Target, the DUF2250 domain-containing protein from Thermoprotei (possibly one domain of it): MNFNYFRDLLKTLKNKEITSEDEKKVVLYFIKNISVGEILALRELEILGVKNPTRTIRSLILKGVLEKGEGCYNLAKDIREELFRLKHRGVIRI
Binder, a 65-residue minibinder, as it starts: GISEDDAIDNMTRVFFNLFSKEAKSEGISDEDEFEIFEFFLRMFLSDEDEEEVERRFREKLRKIQ

This is the structural model for those sequences.
């Protein structure tokens, strides 16, 4: 049931305790882009108005929202998998 | 207030009613679909109440159309 997949995503996001406006901007950026090279991510987040993108990303890694890859940042696996389930069930078209 | 699980269930029902029954029936593009999804998530992360989410969501749909 598509309802349960969306509910799971919301519960997962709520449990990460995303609080500041900069954190919300960064989370939404990675929900759209999933995996982004470190240099590009920092530049684009600055353009989007995130005042200290490095600090914000570190906070989100500690909260389990993002993961550090080799030269990149990734949306955390649990969030990624829930988004892909929504896409496969036709809830959203990404 | 209500429990966190109950609040999440309520917001999920609001999203499905608005998105599945209203947005998709209007024949919106894939990019507009994601924009509406992103807008809803922003309101959810900001702890907006259900009535305000519904009102702002419908406003967003009108501007896209």
């Amino acid at each position: 049931m598509n309802f349960n997949y969306f509910r799971d995503l919301l519960k997962t996001l709520k449990n990460k305790e995303i609080t500041s406006e900069d954190e919300k901007k960064v989370v939404l950026y990675f929900i759209k882009n999933i995996s982004v090279g470190e240099i590009l991510a920092l530049r684009e987040l600055e353009i989007l108005g995130v005042k200290n993108p490095t600090r914000t990303i570190r906070s989100l890694i500690l909260k389990g929202v993002l993961e550090k890859g080799e030269g990149c940042y990734n949306l955390a696996k649990d969030i990624r998998e829930e988004l892909f389930r929504l896409k496969h069930r036709g809830v959203i078209r990404i | 207030g209500i429990s966190e699980d109950d609040a999440i269930d309520n917001m999920t029902r609001v999203f499905f009613n608005l998105f599945s029954k209203e947005a998709k029936s209007e024949g919106i593009s894939d990019e507009d679909e994601f924009e509406i999804f992103e807008f809803f998530l922003r309101m959810f992360l900001s702890d907006e109440d259900e009535e305000e989410v519904e009102r702002r969501f419908r406003e967003k749909l009108r501007k896209i159309q």

The site on the target is a greasy patch ringed by positive charge. F3, F6, L9, L10, L28 and I31 come from its helices, and I92 and I94 from its tail. Around them sit R7, K11, K14, K24, K32 and R93. The binder lays two helices here. On helix 1, T12, F15 and F16 meet the target's F3 and F6, while D5 and D9 pair with K11 and R7. On helix 2, F34, F37, F40, L41 and F44 cover the grease, and D30 and E33 hold R93. Structures and binding changes alike are computed by a model that scores predicted interfaces; nothing here is measured. Each candidate below edits the running best, the best design so far.

Problem: F40->Y. In the middle of helix 2, the binder's F40 packs against the target's F6 and L10. What does one added hydroxyl do?

Solution: The edit is predicted to impair binding severely, so the running best stays. The model no longer settles on a placement for Y40. A likely reason is that the polar hydroxyl sits poorly among greasy neighbors.

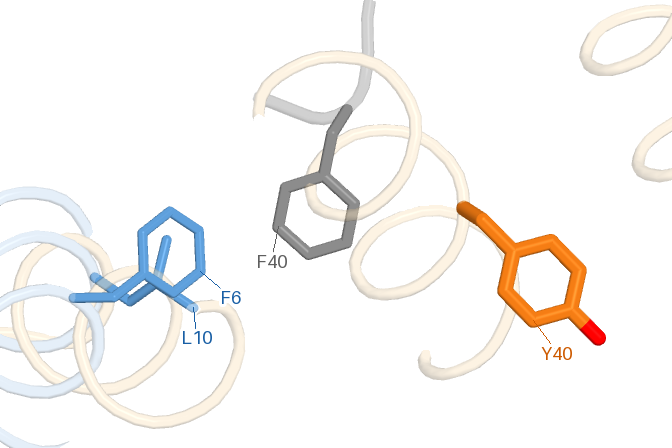
F40->Y beside the target's F6 and L10, with the old side chain gray, the new one orange and the target's residues blue. The close-ups each come from a single predicted structure, whose polar contacts are dashed; only those that persist from model to model count as bonds in the text.

Problem: D30->P. Near the start of helix 2, D30 packs against the target's R93 and forms a salt bridge with it. How does proline, with no charge, compare?

Solution: This candidate is predicted to improve binding, plainly, and becomes the running best. P30 still packs on R93, but the salt bridge is gone. The contacts don't explain the gain, though E33 remains nearby as an acid for R93.

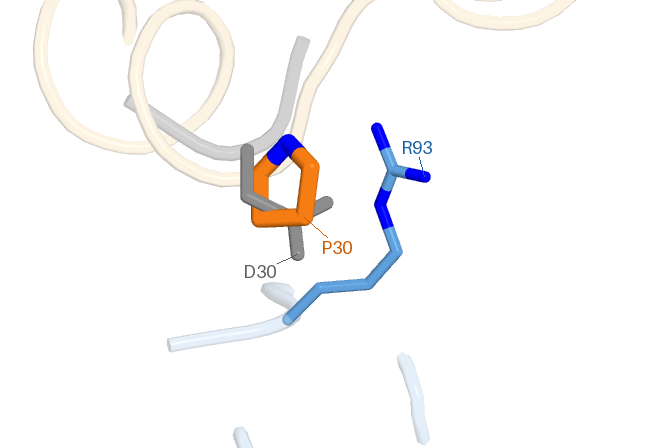
D30->P beside the target's R93.

Problem: E38->M/F44->E. Both residues are on helix 2: E38 lies against the target's L28, and F44 against L10 and K14. Can the greasy and acidic roles move around?

Solution: Binding is predicted to be impaired, and by a large margin; the running best is unchanged. Neither new side chain gets a reliable position. E44 could attract K14, but it gives up an aromatic surface beside L10, which may cost more. The pair doesn't show which edit does the harm.

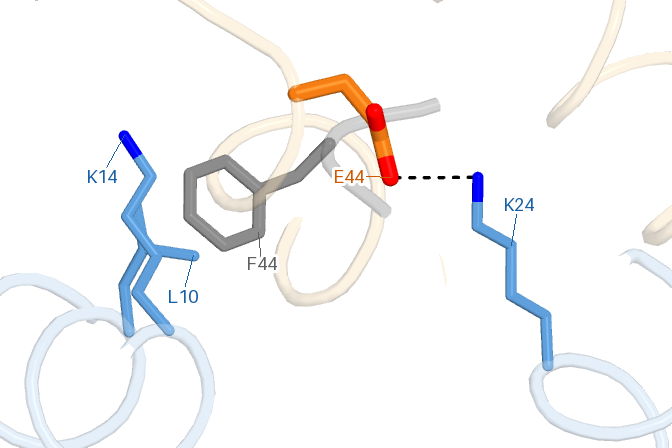
F44->E, from the pair, beside the target's L10, K14 and K24.

Problem: T12->L/F34->L. T12 on helix 1 touches the target's F3, F6 and R7; F34 on helix 2 touches I31, K32 and I94. Does leucine serve at both?

Solution: No; the pair is predicted to impair binding badly, and it is dropped. L12 keeps its contacts and adds L10, but L34 loses I31. Also gone are a hydrogen bond from the binder's K24 to the backbone of G90 and one from the backbone of S29 to R93. These losses may outweigh the added grease, though the edits can't be separated.

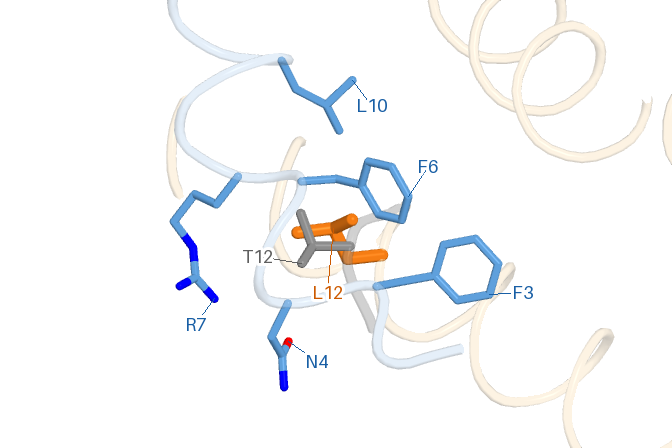
T12->L, from the pair, beside the target's F3, N4, F6, R7 and L10.

Problem: F16->V/F34->M. F16 on helix 1 packs on the target's N2, F3, F6 and V91, and F34 again covers I31, K32 and I94. What if both aromatics give way to smaller or more flexible side chains?

Solution: The pair is predicted to improve binding, a plain gain, and is carried forward. V16 keeps only F6, while M34 keeps all three of its partners. I8 now reaches K14, D9 reaches F3 and E38 reaches K32, though F40 lets go of F6. These new contacts may repay what V16 gives up; neither edit can claim the credit alone.

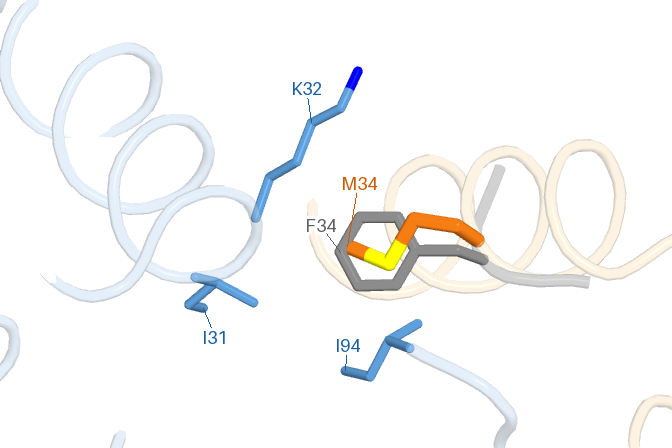
F34->M, from the pair, beside the target's I31, K32 and I94.

Problem: T12->A/A23->R. T12 touches the target's F3, F6 and R7, while A23, in the loop between the helices, has no steady contact. What follows from trimming one and enlarging the other?

Solution: A large loss: the candidate is predicted to impair binding, and the running best holds. A12 keeps F3 and R7, R23 finds no steady partner, V16 gains F3 and E38 loses K32. Changes this small don't account for so large a drop.

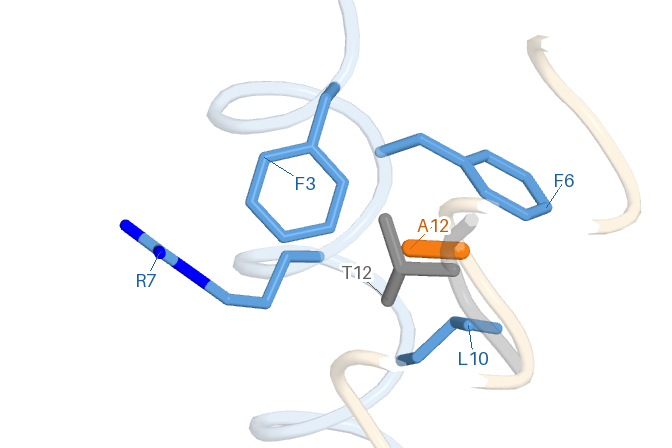
T12->A, from the pair, beside the target's F3, F6, R7 and L10.

Problem: F15->V/P30->W. F15 on helix 1 packs on the target's F6, and P30 on R93. Can bulk move from one helix to the other?

Solution: The model finds no dependable placement for either new residue, and the pair is predicted to impair binding heavily. The running best stays. Valine offers F6 less surface than phenylalanine, which may contribute, but the share owed to W30 is unknown.

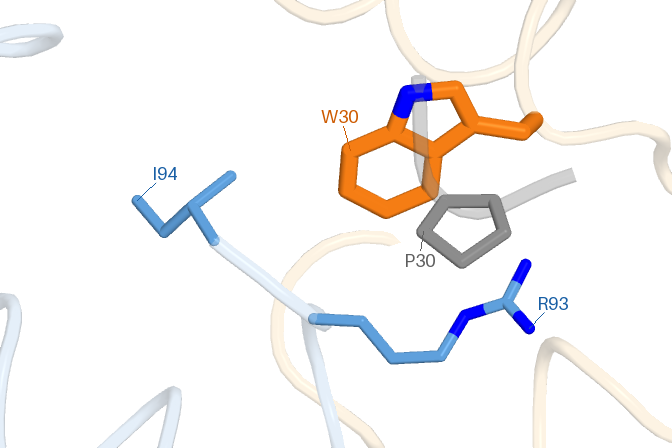
P30->W, from the pair, laid onto the earlier design's pose, beside the target's R93 and I94.

Problem: K24->L/E33->W. The binder's K24, in the loop, hydrogen-bonds to the backbone of the target's G90 and V91. E33, on helix 2, packs on I92 and R93, bonds to the backbone of R93 and forms a salt bridge with its side chain. Can grease replace these polar links?

Solution: It is predicted to impair binding by a wide margin, so the edits are set aside. L24 has no steady contact, and W33 only packs on R93. V16, F19 and P30 lose target contacts too. The likely cause is lost polarity and charge, since neither leucine nor tryptophan can form a salt bridge with R93.

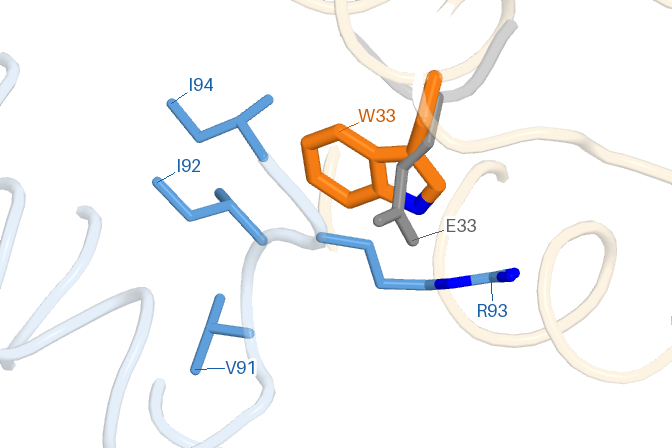
E33->W, from the pair, beside the target's V91, I92, R93 and I94.

Problem: A23->R. This loop edit now comes alone, at a residue with no steady contact. Does a long, charged side chain find something useful?

Solution: It finds partners, yet it is predicted to impair binding, plainly though not drastically. The running best stays. R23 hydrogen-bonds to the backbone of G90 and V91, but the binder's K24 loses its bonds to those same residues. R23 also lies near R93, so repulsion between like charges probably adds to the cost.

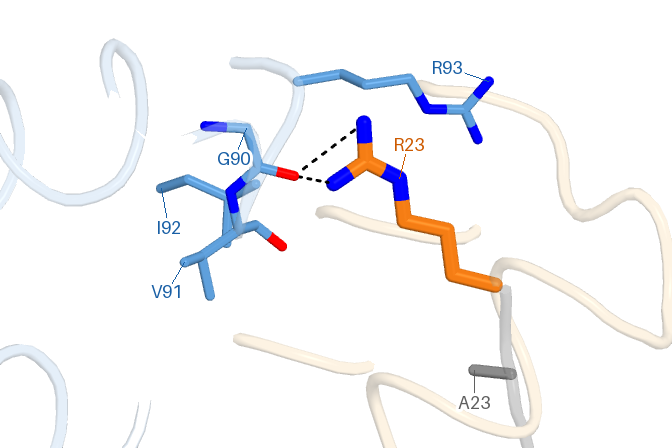
A23->R beside the target's G90, V91, I92 and R93.

Problem: K24->W. The binder's K24 still bonds to the backbone of G90 and V91 and packs on V91. Can a large aromatic do its job?

Solution: The edit is predicted to impair binding, a plain loss, and isn't kept. W24 only grazes R93, while P30 loses R93 and E38 loses K32. The missing hydrogen bonds are a likely reason.

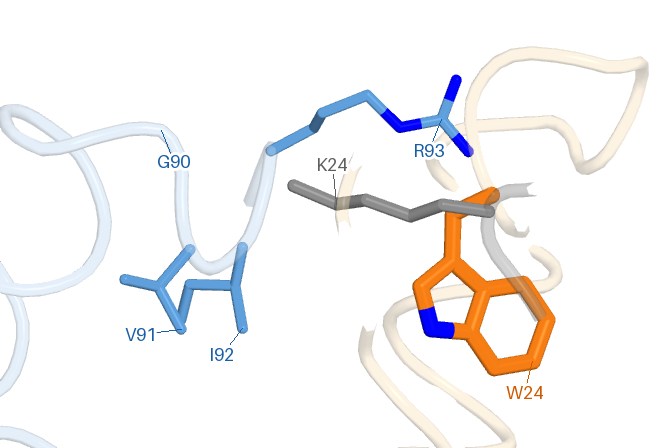
K24->W beside the target's G90, V91, I92 and R93.

Problem: R13->N/L45->W. R13 on helix 1 makes slight contact with the target's F3; L45 on helix 2 packs on I18 and K24. What do a shorter polar residue and a much larger aromatic do?

Solution: Binding is predicted to be impaired greatly, and the running best is untouched. Neither replacement is placed with confidence. Tryptophan may be too big for the space leucine fills, but the pair leaves that open.

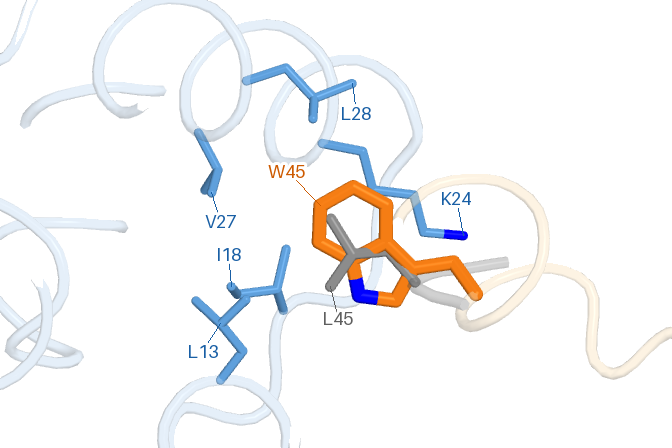
L45->W, from the pair, beside the target's L13, I18, K24, V27 and L28.

Problem: T12->S/F37->Y. T12 touches the target's F3, F6 and R7; F37, central on helix 2, packs on L9, L83, I92 and I94. How do two modest changes fare?

Solution: Modest on paper, they are predicted to impair binding severely, and they go no further. The interface around both residues becomes uncertain. Tyrosine's hydroxyl among four greasy residues is a plausible culprit, though S12 can't be cleared.

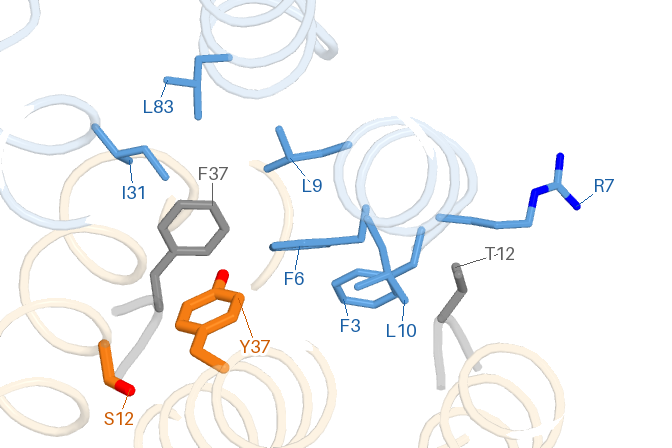
T12->S/F37->Y beside the target's F3, F6, R7, L9, L10, I31 and L83.

Problem: E38->D/L41->M. On helix 2, E38 packs on the target's K32, and L41 on L28 and I31. Do close relatives substitute?

Solution: This candidate, too, is predicted to impair binding by a large amount, leaving the running best in place. The model can't fix either new side chain. The old contacts give no clear reason why such similar residues should fail.

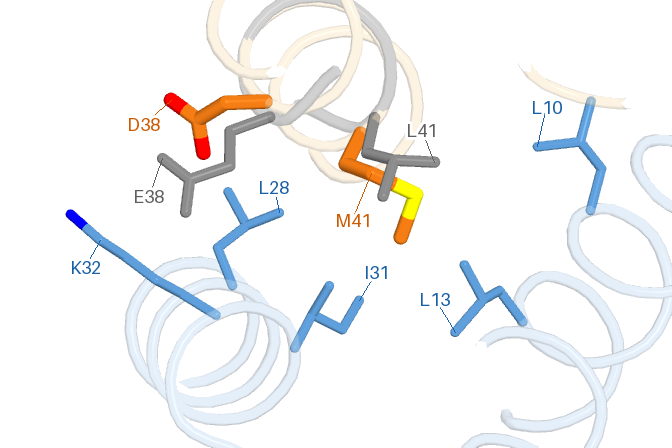
E38->D/L41->M laid onto the earlier design's pose, beside the target's L10, L13, L28, I31 and K32.

Problem: T12->A/F37->M. T12 again starts on F3, F6 and R7, and F37 on L9, L83, I92 and I94. What if one shrinks and the other becomes flexible but stays greasy?

Solution: The pair is predicted to improve binding, plainly, and becomes the running best. A12 keeps F3 and R7; M37 holds L83 and I92 and picks up F6. F40 regains F6 and L41 reaches L13, while K24 loses its backbone bonds and P30 loses R93. Closer greasy contact around F6 may explain the gain, which belongs to the pair.

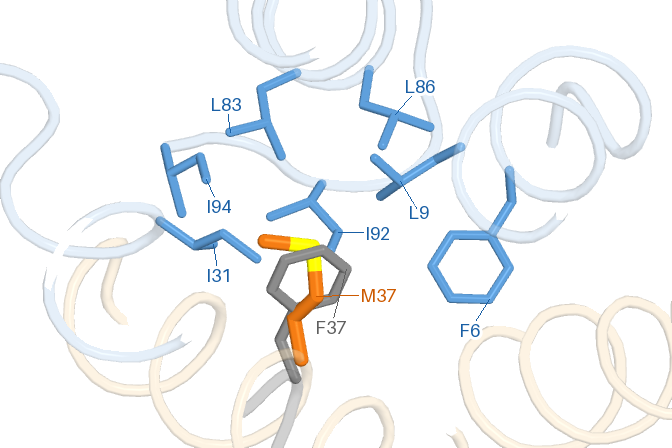
F37->M, from the pair, beside the target's F6, L9, I31, L83, L86, I92 and I94.

Problem: D9->L/F40->Y. D9 on helix 1 lightly touches the target's F3 and R7, and F40 packs on F6. Does tyrosine do better in this new setting?

Solution: It doesn't: the pair is predicted to impair binding severely, and the running best remains. Both new residues lack a trustworthy position. The hydroxyl beside F6 is again a likely problem, and L9 also removes a negative charge near R7.

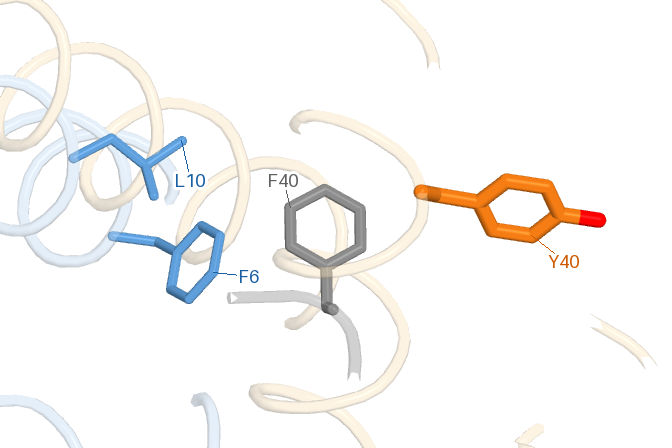
F40->Y, from the pair, laid onto the earlier design's pose, beside the target's F6 and L10.

Problem: E38->L/S46->D. Both sit on helix 2 with light contacts, E38 on the target's L28 and K32, S46 on E21 and K24. What do more grease and a new acid bring?

Solution: The pair is predicted to leave binding about the same, so it isn't adopted. L38 packs on L28, I31 and K32, D46 forms a salt bridge with the target's K24, and E35 forms one with K32. Why these added contacts bring no gain is unclear.

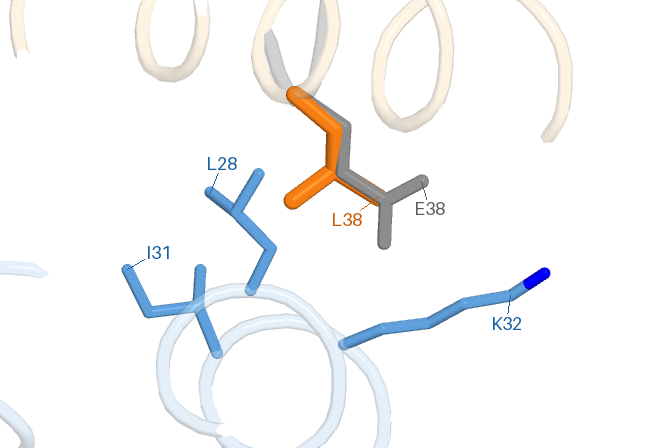
E38->L, from the pair, beside the target's L28, I31 and K32.

Problem: A23->R. The loop edit returns alone, on a running best where A23 still has no steady contact. Does the new background help it?

Solution: Here it is predicted to impair binding severely, and it is rejected. R23 has no reliable placement, so the contacts can't say why; a positive charge near a positively charged target is one possible reason.

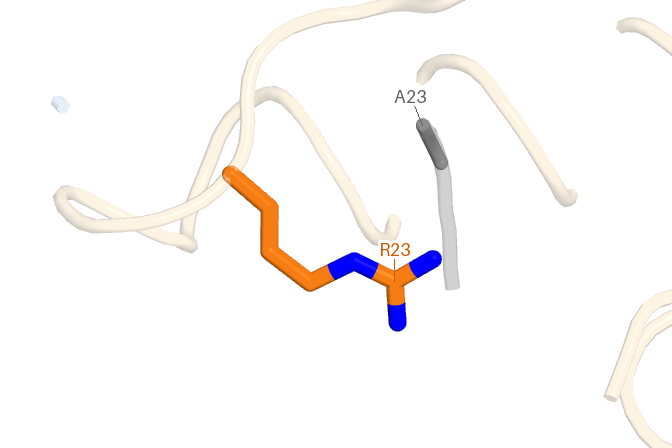
A23->R laid onto the earlier design's pose, with no target residue close enough to be drawn.

Problem: E38->L. Now S46 stays as it is, and E38 starts from its light contact with L28 and K32. Does leucine hold up without D46?

Solution: Alone, the edit is predicted to impair binding by a large margin, and the running best stands. L38 loses its confident position. Set against the earlier pair, this suggests that D46 offsets the harm, perhaps through its salt bridge.

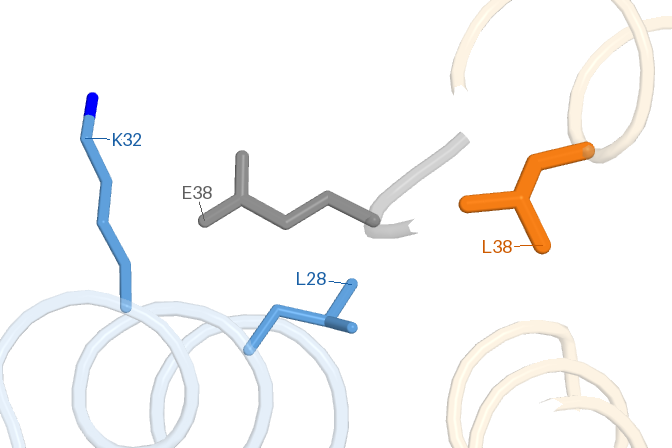
E38->L laid onto the earlier design's pose, beside the target's L28 and K32.

The overall best is therefore the design carrying T12->A, F16->V, D30->P, F34->M and F37->M, predicted to bind far better than the start: GISEDDAIDNMARVFVNLFSKEAKSEGISPEDEMEIMEFFLRMFLSDEDEEEVERRFREKLRKIQ

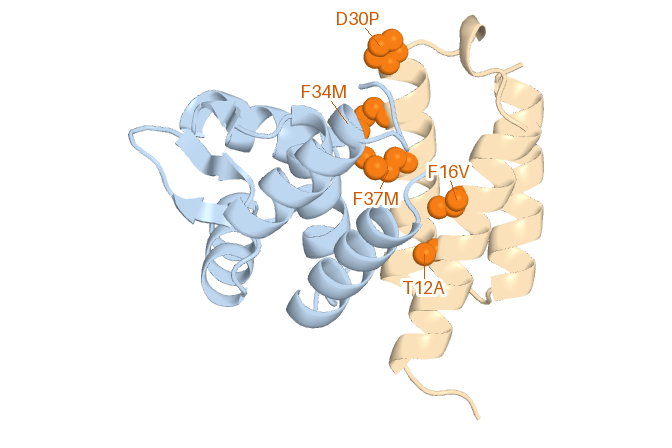
The whole final complex, target pale blue and binder pale orange, with the side chains that differ from the start as orange spheres.

What does this target want from a binder? The predictions favor a greasy helix 2. F40 should stay phenylalanine, since tyrosine fails both alone and in a pair. Methionine at 34 and 37 appears only in winning pairs, while F34->L and F37->Y appear only in losing ones, so flexible, nonpolar side chains look suitable there, with the credit still shared. L41, F44 and L45 are best left greasy, though their edits were tried only in pairs. On helix 1, F15 covers F6, and a small residue at 12 or 16 is acceptable in the right company; T12->A loses in one pair and wins in another.

For charge, E33 facing R93 is the clearest feature to keep, and D47 pairs with K14, though it is never tested. D30 can give way to proline. Avoid arginine at 23, which loses every time, and be wary of replacing K24, even though the final design no longer shows its backbone bonds. Leave E38 alone unless a partner such as S46->D comes with it, and even then expect no gain.